The target is an Hsp20/alpha crystallin family protein from Bdelloidea.

Target sequence: MFTLEQFLQNKTWNPTLEDAGESGKKILHMRLQVKPGTTPENLNITLSGHDLRINFENKAGPEYKQVQIWPTADLEKLKTELRSDGFLHITVPIKV

Starting antibody Fv, with heavy (H:) and light (L:) chains each numbered sequentially: VH: QVQLVQSGAEVKKPGASVKVSCKASGYTFPGNFIHWVRQAPGQGLEWMGRINYLSDYKKYAPRLQDRVTMTRDTSTSTVYMELSSLRSEDTAVYYCARQDFITMDYWGQGTTVTVSS VL: DVVMTQSPLSLPVTLGQPASISCKSSQSLLNKDGNNVLNWFQQRPGQSPRRLIYWASNRASGVPDRFSGSGSGTDFTLKISRVEAEDVGVYYCMQNFWLSRTFGQGTRLEIK

Computed backbone of the complex, before any changes:
Amino acid sequence: MFTLEQFLQNKTWNPTLEDAGESGKKILHMRLQVKPGTTPENLNITLSGHDLRINFENKAGPEYKQVQIWPTADLEKLKTELRSDGFLHITVPIKV
Amino acid sequence: QVQLVQSGAEVKKPGASVKVSCKASGYTFPGNFIHWVRQAPGQGLEWMGRINYLSDYKKYAPRLQDRVTMTRDTSTSTVYMELSSLRSEDTAVYYCARQDFITMDYWGQGTTVTVSS
Amino acid sequence: DVVMTQSPLSLPVTLGQPASISCKSSQSLLNKDGNNVLNWFQQRPGQSPRRLIYWASNRASGVPDRFSGSGSGTDFTLKISRVEAEDVGVYYCMQNFWLSRTFGQGTRLEIK
């Protein structure tokens, strides 16, 4: 069983909480490190229930990453962005 | 439940083009790859390519890359495969298939394309 | 392109007996995580293909336990422990290790 505190210690997904401007609501922000040269064309991103699943296609074969999103997340507002800082950024509102 | 529903059968002459549609429903569509695979009569499966529905980027099989185009319309949850400069050898059933985390898990019903003079 | 070679291409089997299908890849399909990125599909007569096995040995949801997959690197096997009438069809291996996917030629399983 994961507590929120245990979830936030995930070293692969590097989760943090940001204020959403309303008591009891936060923005969960995860940052998944990607290999240099990763582009949006190489990412198969799927959401199955609360499981966020990523298949990175690359020349050395596929790599797979998966995390169970916090249960109170508003998954319809989940966003992903591959940024030039070398991370895939994922944000989703949650209730704490 | 996940469904991929393809457009109906087509009869074409050599040199023409064909555009097959694949409408997806029953799941969150963004992020999945959609593949196209064809099967000539009595033959095996041939991978044609895939489109990243979210990013609109494509990867085509080298044998077909000069003649195949894949597109998507996010307003209708539909992907398209267009094959140009048709030959009799392009006569086949054309399938779309969704990729889950790992590989193709749901397939469309198939679209028969017949190329004859 | 990676060539996938299946044998046999035609496999007549007596009901209730085992069946074995070989698939060989021209290049290794073993990724850095130790997964063999090799899949098996079944196509029953007149139907679309369906996924049987992924990562060489994992059964997809709803696939009976009489189906099993094995192998590593370049050599892979699909086994059916006791063939049933509904197993008639064509079986394809497919690699999705590389960006261009390729299928084996297919193995037609028939009841004799």

All structures and binding effects described here are computed predictions that only experiments could confirm.

## Trial 1: H:Q99N, H:D100L and L:K32W

With H:Q99N, H:D100L and L:K32W, interaction with the target is predicted to be strongly disfavoured. In the starting antibody, H:Q99 lies at the edge of contact, the H:D100 backbone hydrogen-bonds to target N44, and L:K32 sits near the like-charged target K35. Removing that repulsion looks sensible, but the variant cannot be placed reliably on the target, so the cause is unclear. The starting antibody remains the working design, the one on which the next trial builds.

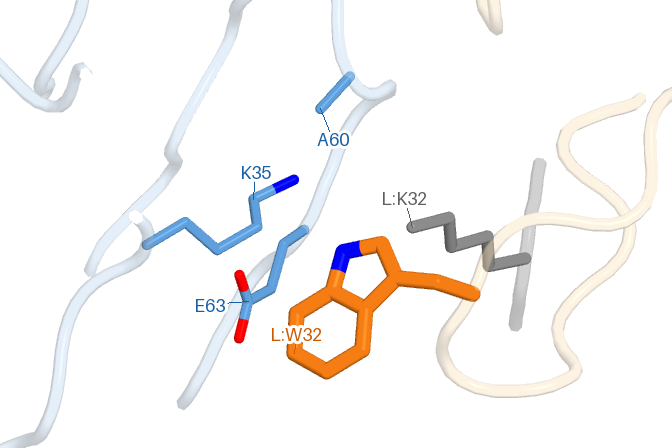
L:K32W near target K35, A60 and E63, with the old side chain gray, the new one orange and target residues blue. Each close-up shows one of several predicted models, with close polar atoms joined by dashes; the description keeps to bonds found in a majority of the models.

## Trial 2: H:F33D, H:N52D and L:N31H

Together, H:F33D, H:N52D and L:N31H reduce predicted affinity. The H:F33 ring in CDR-H1 rests against target L43, N44 and E57, whereas aspartate offers only a hydrogen bond to N44. H:D52 bonds to the target backbone at I45 instead of P40 and L43, and L:H31 keeps the bond to target P62. The antibody shifts and CDR-H3 loses two backbone hydrogen bonds, which probably outweighs the new packing elsewhere.

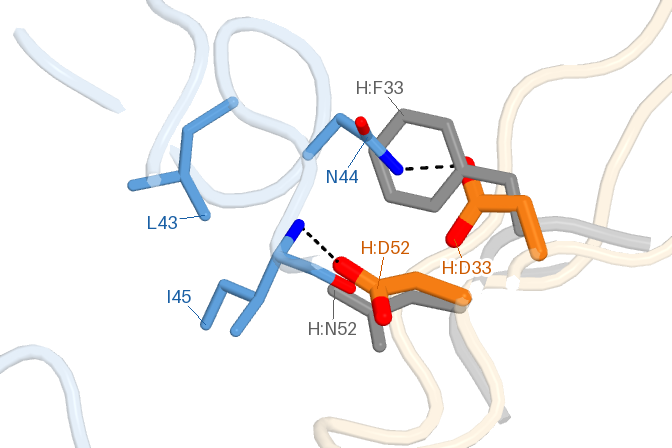
H:F33D and H:N52D by target L43, N44 and I45, with the old binder laid onto the new pose.

## Trial 3: L:W55Y

The L:W55Y change seems to hurt modelled binding. This CDR-L2 tryptophan both packs against target Y64 and hydrogen-bonds to it, while tyrosine keeps only the packing. H:D100 trades its bond to target N44 for a salt bridge with R53, and H:Y57 leaves target P40. Even an exchange between aromatics can apparently misplace a useful hydrogen-bond donor.

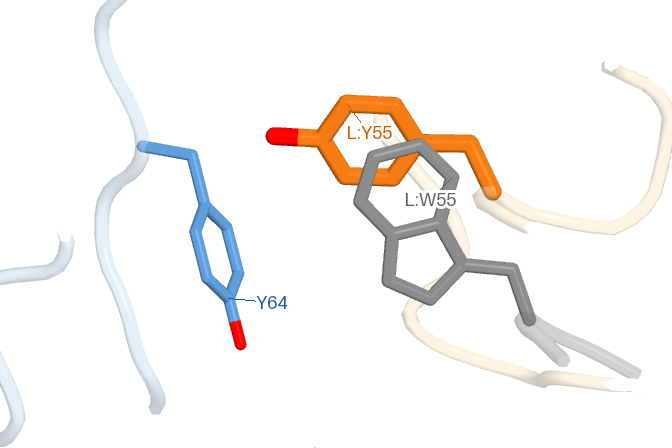
L:W55Y beside target Y64.

## Trial 4: H:Q99E

Under the H:Q99E variant, interaction is expected to be disfavoured. The CDR-H3 glutamine only grazes target N44, N55 and E57, and glutamate gains a hydrogen bond to N55. However, other residues lose bonds to target N44 and Y64 and packing against L43. Placing a negative charge near target E57 may also be costly.

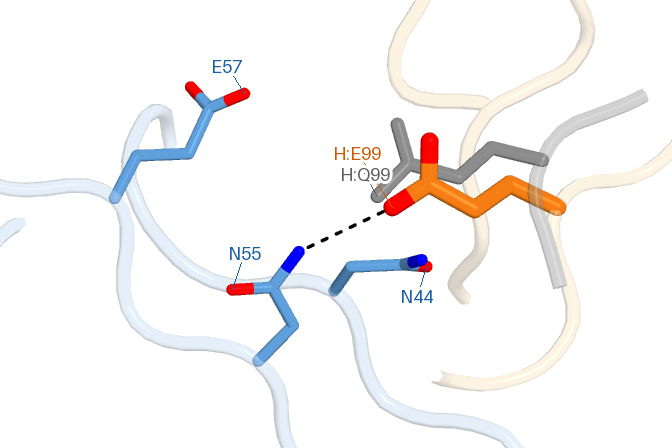
H:Q99E among target N44, N55 and E57.

## Trial 5: H:F33H, H:R50S and H:Q99L

The replacements H:F33H, H:R50S and H:Q99L sharply reduce computed affinity. H:R50 in CDR-H2 forms a salt bridge with target E57 and bonds to the E41 backbone. Serine lacks the charge and reach for this, and histidine is more polar than the well-packed H:F33. No dependable complex emerges to show which replacement matters most.

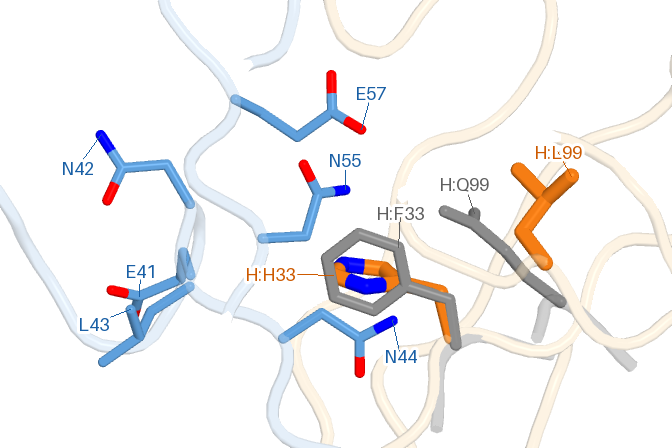
H:F33H and H:Q99L with target E41 to N44, N55 and E57.

## Trial 6: H:N52S, L:V37I and L:F97Y

Combining H:N52S, L:V37I and L:F97Y appears to hurt predicted binding. Serine, probably too short, loses both bonds from H:N52 to the target backbone at P40 and L43. The light-chain replacements preserve packing around target P62, and L:Y97 adds a bond to the A60 backbone. That gain comes with further lost bonds, to target N55 and Y64.

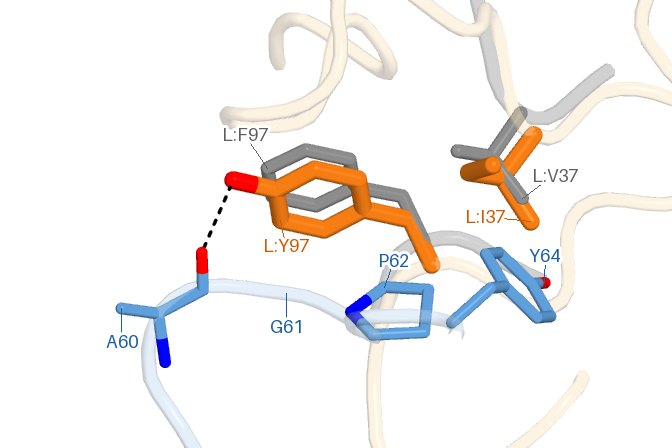
L:F97Y and L:V37I near target A60, G61, P62 and Y64.

## Trial 7: H:N32L

With H:N32L, interaction is predicted to be disfavoured. Asparagine and leucine both lie against target T46 from this CDR-H1 position, and the contacts do not explain the difference.

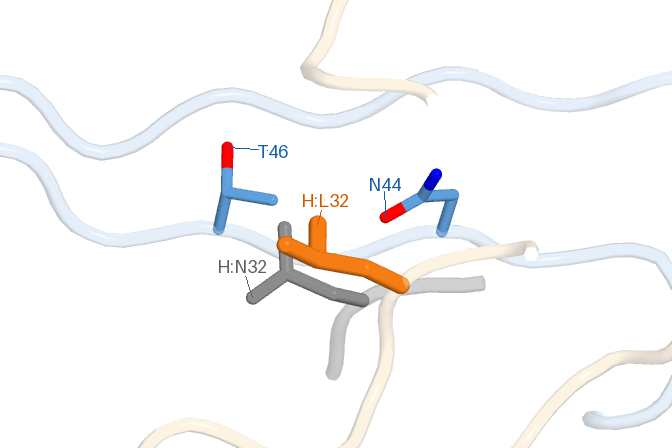
H:N32L beside target N44 and T46.

## Trial 8: H:N32V

The H:N32V replacement lowers expected affinity. Valine hardly reaches target T46, where asparagine packs, and the H:F101 backbone loses its bond to target N55. Alongside the leucine result, this suggests that hydrophobicity alone brings no benefit here.

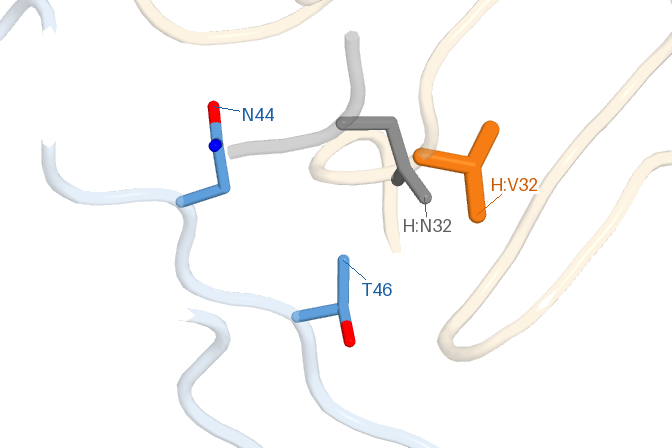
H:N32V beside target N44 and T46.

## Trial 9: H:F33L, H:R50K and L:R101K

The changes H:F33L, H:R50K and L:R101K seem to weaken modelled binding. Both lysines preserve the salt bridges to target E57, but H:K50 bonds to target N44 instead of the E41 backbone. Leucine covers only N44, where phenylalanine also covers L43 and E57, and bonds elsewhere to target L43, N44 and N55 disappear. Shape appears to matter even when charge and hydrophobic character are conserved.

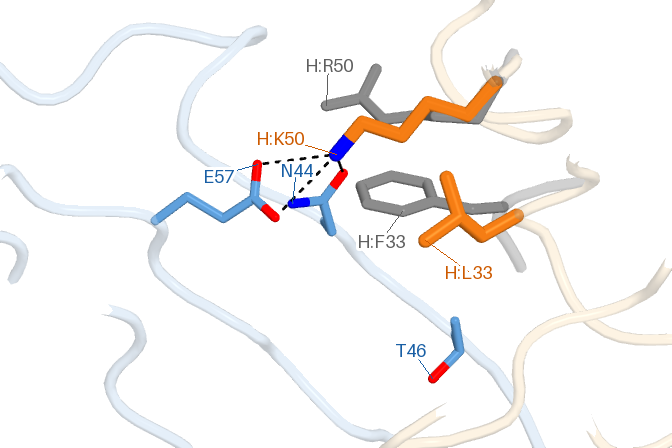
H:F33L and H:R50K by target N44, T46 and E57, with the old binder laid onto the new pose.

## Trial 10: H:N32Y, H:N52W and H:Y57S

Under H:N32Y, H:N52W and H:Y57S, interaction is computed to be heavily disfavoured. Large rings replace two compact asparagines, one touching target T46 and the other bonding to the P40 and L43 backbone. Serine removes the ring that covers target P40 and E41. Crowding and lost packing are plausible causes, though the variant's position is too uncertain to tell.

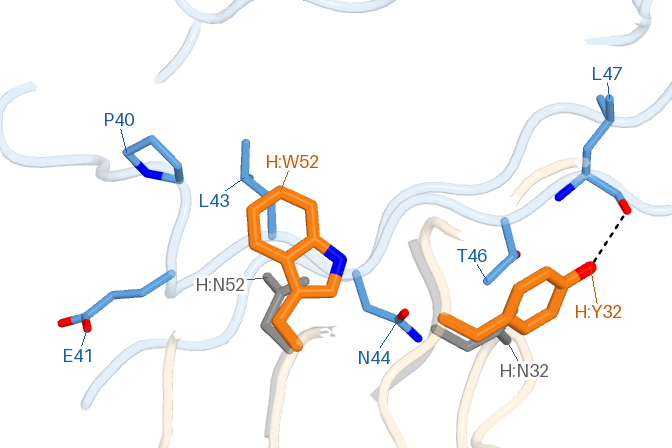
H:N32Y and H:N52W with target P40, E41, L43, N44, T46 and L47.

## Trial 11: H:G31K, H:R50Y and L:W55I

Introducing H:G31K, H:R50Y and L:W55I reduces predicted affinity. H:K31 gains packing and a backbone bond with target I45, which glycine only brushes. Against this, H:Y50 gives up the salt bridge to target E57 and the bond to E41, and L:I55 touches target Y64 without hydrogen-bonding. Other contacts rearrange too, and the lost polar anchors probably outweigh the gains.

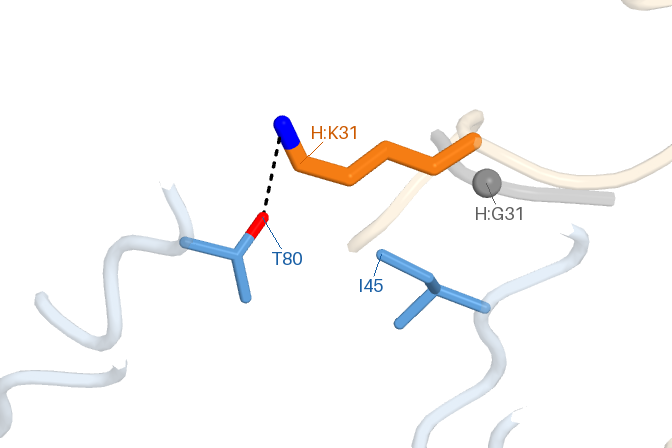
H:G31K near target I45 and T80.

## Trial 12: H:G31W, H:Y57W and L:W98Y

The H:G31W, H:Y57W and L:W98Y combination seems to hurt computed binding. H:W31 makes no more contact than glycine, H:W57 keeps target E41 but loses P40, and L:Y98 largely withdraws from target K59. The H:F33 backbone also loses its bond to target N44. The added bulk buys no extra packing.

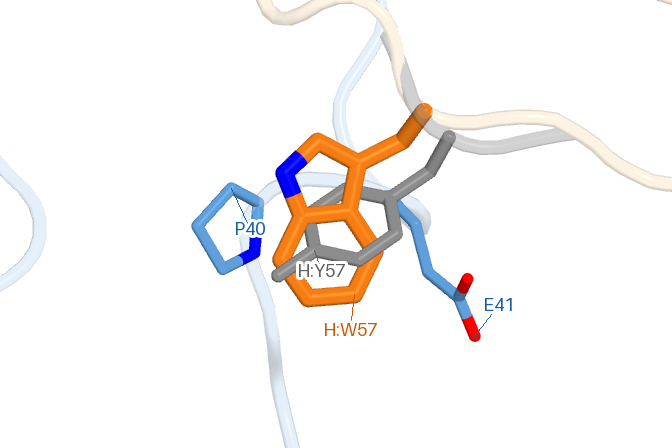
H:Y57W beside target P40 and E41.

## Trial 13: L:R101Y

Under the L:R101Y variant, interaction is predicted to be favoured. The CDR-L3 arginine forms a salt bridge with target E57, while tyrosine hydrogen-bonds to that glutamate and packs against it. Since H:R50 already supplies a countercharge, a ring with a hydroxyl may serve better than a second cation. This replacement is carried into the working design.

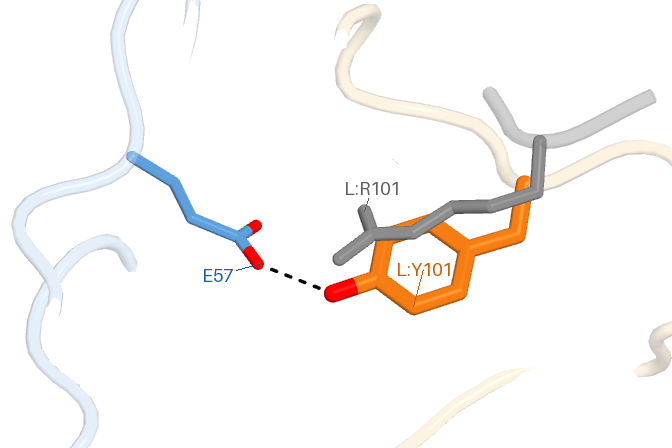
L:R101Y beside target E57.

## Trial 14: H:Y57N, H:F101Y and L:F97T

Together, H:Y57N, H:F101Y and L:F97T greatly reduce expected affinity. Small polar residues replace the rings lying on target P40 and E41 and on the target A60 to P62 loop. H:F101, nestled against target R53, I54 and Y64, acquires a hydroxyl that may not fit. Without a trustworthy model of the complex, these effects cannot be separated.

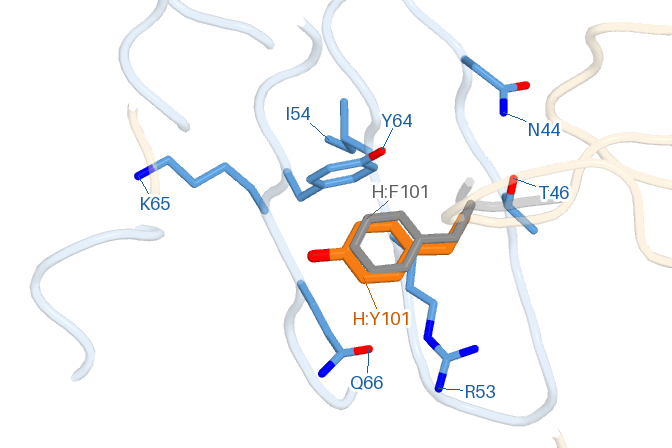
H:F101Y among target N44, T46, R53, I54 and Y64 to Q66.

## Trial 15: H:N32V, H:L54I and L:W55D

The changes H:N32V, H:L54I and L:W55D seem to hurt predicted binding badly. In the working design, H:N32 now pairs its backbone with target I45, H:L54 skims target T80, and L:W55 holds target Y64. The variant finds no convincing placement. Valine was already unfavourable alone, and aspartate is unlikely to reproduce tryptophan's broad packing.

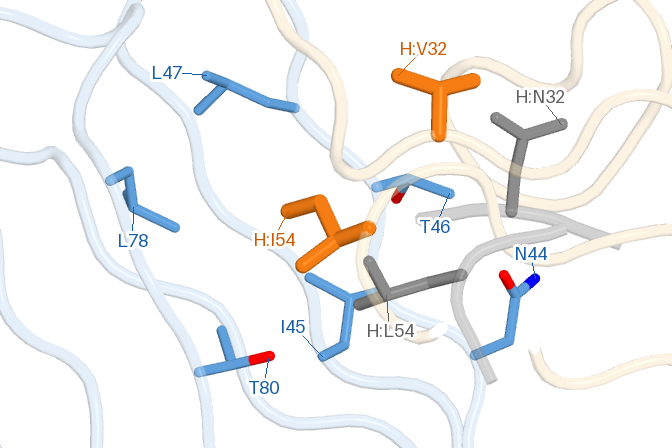
H:N32V and H:L54I near target N44 to L47, L78 and T80.

## Trial 16: H:P30F, H:G31D and H:I102V

With H:P30F, H:G31D and H:I102V, interaction is expected to be favoured. H:P30 makes no lasting contact, but phenylalanine settles onto target I45, T46, L47 and L78, taking over a largely hydrophobic patch from H:F29. H:D31 keeps the backbone bond that glycine by now makes with target I45, and H:V102 stays peripheral. H:F33 and H:R50 also gain contacts with target N42. The new ring is a plausible contributor, although it is not tested alone. All three replacements join the working design.

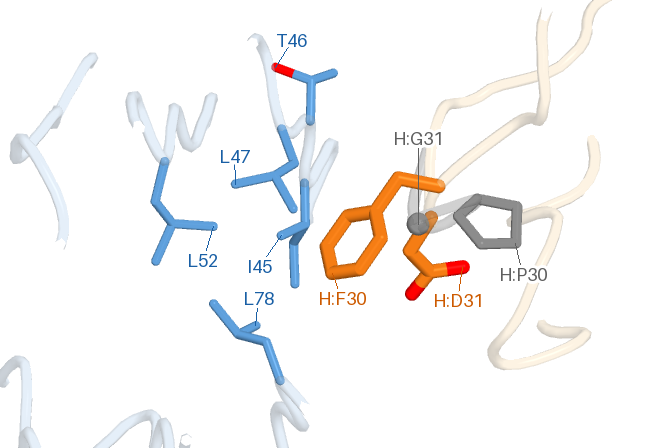
H:P30F and H:G31D by target I45, T46, L47, L52 and L78.

## Trial 17: H:N32H, H:N52M and H:Y57L

The replacements H:N32H, H:N52M and H:Y57L lower modelled affinity. Histidine keeps the backbone bond to target I45 but leaves T46, and leucine preserves the contacts with target P40 and E41. Methionine leans on E41 but cannot supply asparagine's two hydrogen bonds to the target backbone, a likely part of the cost.

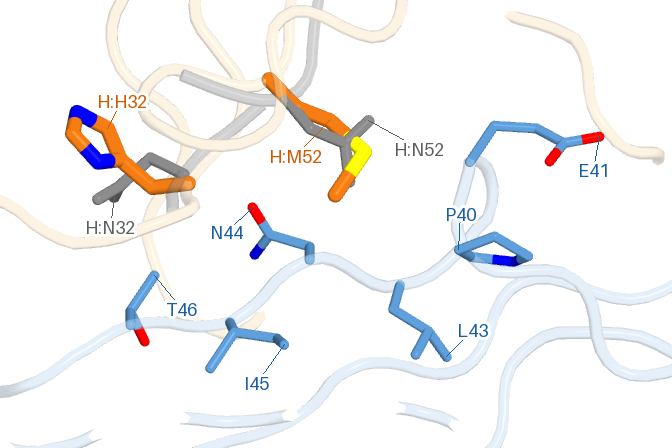
H:N32H and H:N52M with target P40, E41 and L43 to T46.

## Trial 18: H:T28I, H:F29L and H:N32P

The H:T28I, H:F29L and H:N32P changes seem to help predicted binding. Unlike the now idle H:F29, leucine packs against target T46 and pairs its backbone with target L47. Proline, which has no backbone NH, loses the bond to target I45 and most contact with T46. H:F30 also leaves T46, and H:I28, like the threonine before it, makes no stable contact. Proline may stiffen CDR-H1 in a useful shape, but the gain belongs to the set, and all three are kept.

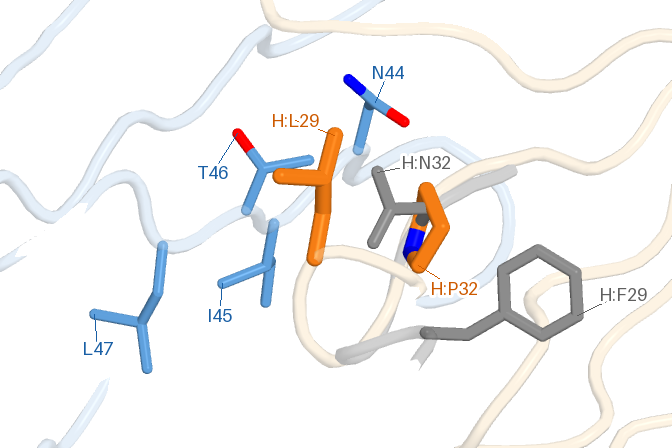
H:N32P and H:F29L along target N44 to L47.

## The resulting design

The best design combines L:R101Y with H:T28I, H:F29L, H:P30F, H:G31D, H:N32P and H:I102V. Its interface is modelled with confidence, and it is predicted to bind far better than the starting antibody.

Final sequence: VH: QVQLVQSGAEVKKPGASVKVSCKASGYILFDPFIHWVRQAPGQGLEWMGRINYLSDYKKYAPRLQDRVTMTRDTSTSTVYMELSSLRSEDTAVYYCARQDFVTMDYWGQGTTVTVSS VL: DVVMTQSPLSLPVTLGQPASISCKSSQSLLNKDGNNVLNWFQQRPGQSPRRLIYWASNRASGVPDRFSGSGSGTDFTLKISRVEAEDVGVYYCMQNFWLSYTFGQGTRLEIK

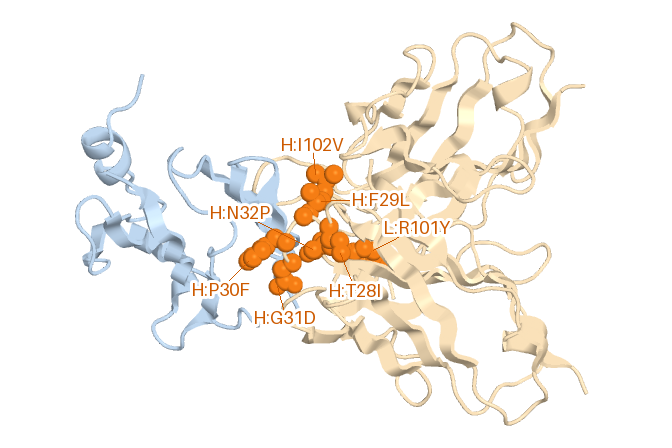
The whole final complex, with the target pale blue, the binder pale orange and side chains that differ from the start as orange spheres.

## What this target wants from a binder

The predictions favour a CDR-H1 that follows the target strand from L43 to L47. The backbones of H:L29, H:D31 and H:F33 hydrogen-bond to it, an aromatic H:F30 covers target I45, L47, L78 and T80, and the H:F33 ring lies over target N42 to N44. In CDR-H2, they favour the small amide of H:N52 for bonding to the target backbone, with H:Y57 covering target P40 and E41.

Target E57 appears best served by one salt bridge, from H:R50, plus the hydroxyl and ring of L:Y101. Aromatics carry much of the remaining interface: H:F101 against target R53, I54, Y64 and Q66, L:W55 on target Y64, and L:F97 on the target A60 to P62 loop.

Single replacements argue against glutamate for H:Q99, tyrosine for L:W55, and leucine or valine for H:N32. Combined replacements warn, less directly, against altering H:F33, H:R50, H:N52 or H:Y57. Overall, the predictions favour added packing that leaves the hydrogen bonds to target L43, N44, N55 and Y64 intact.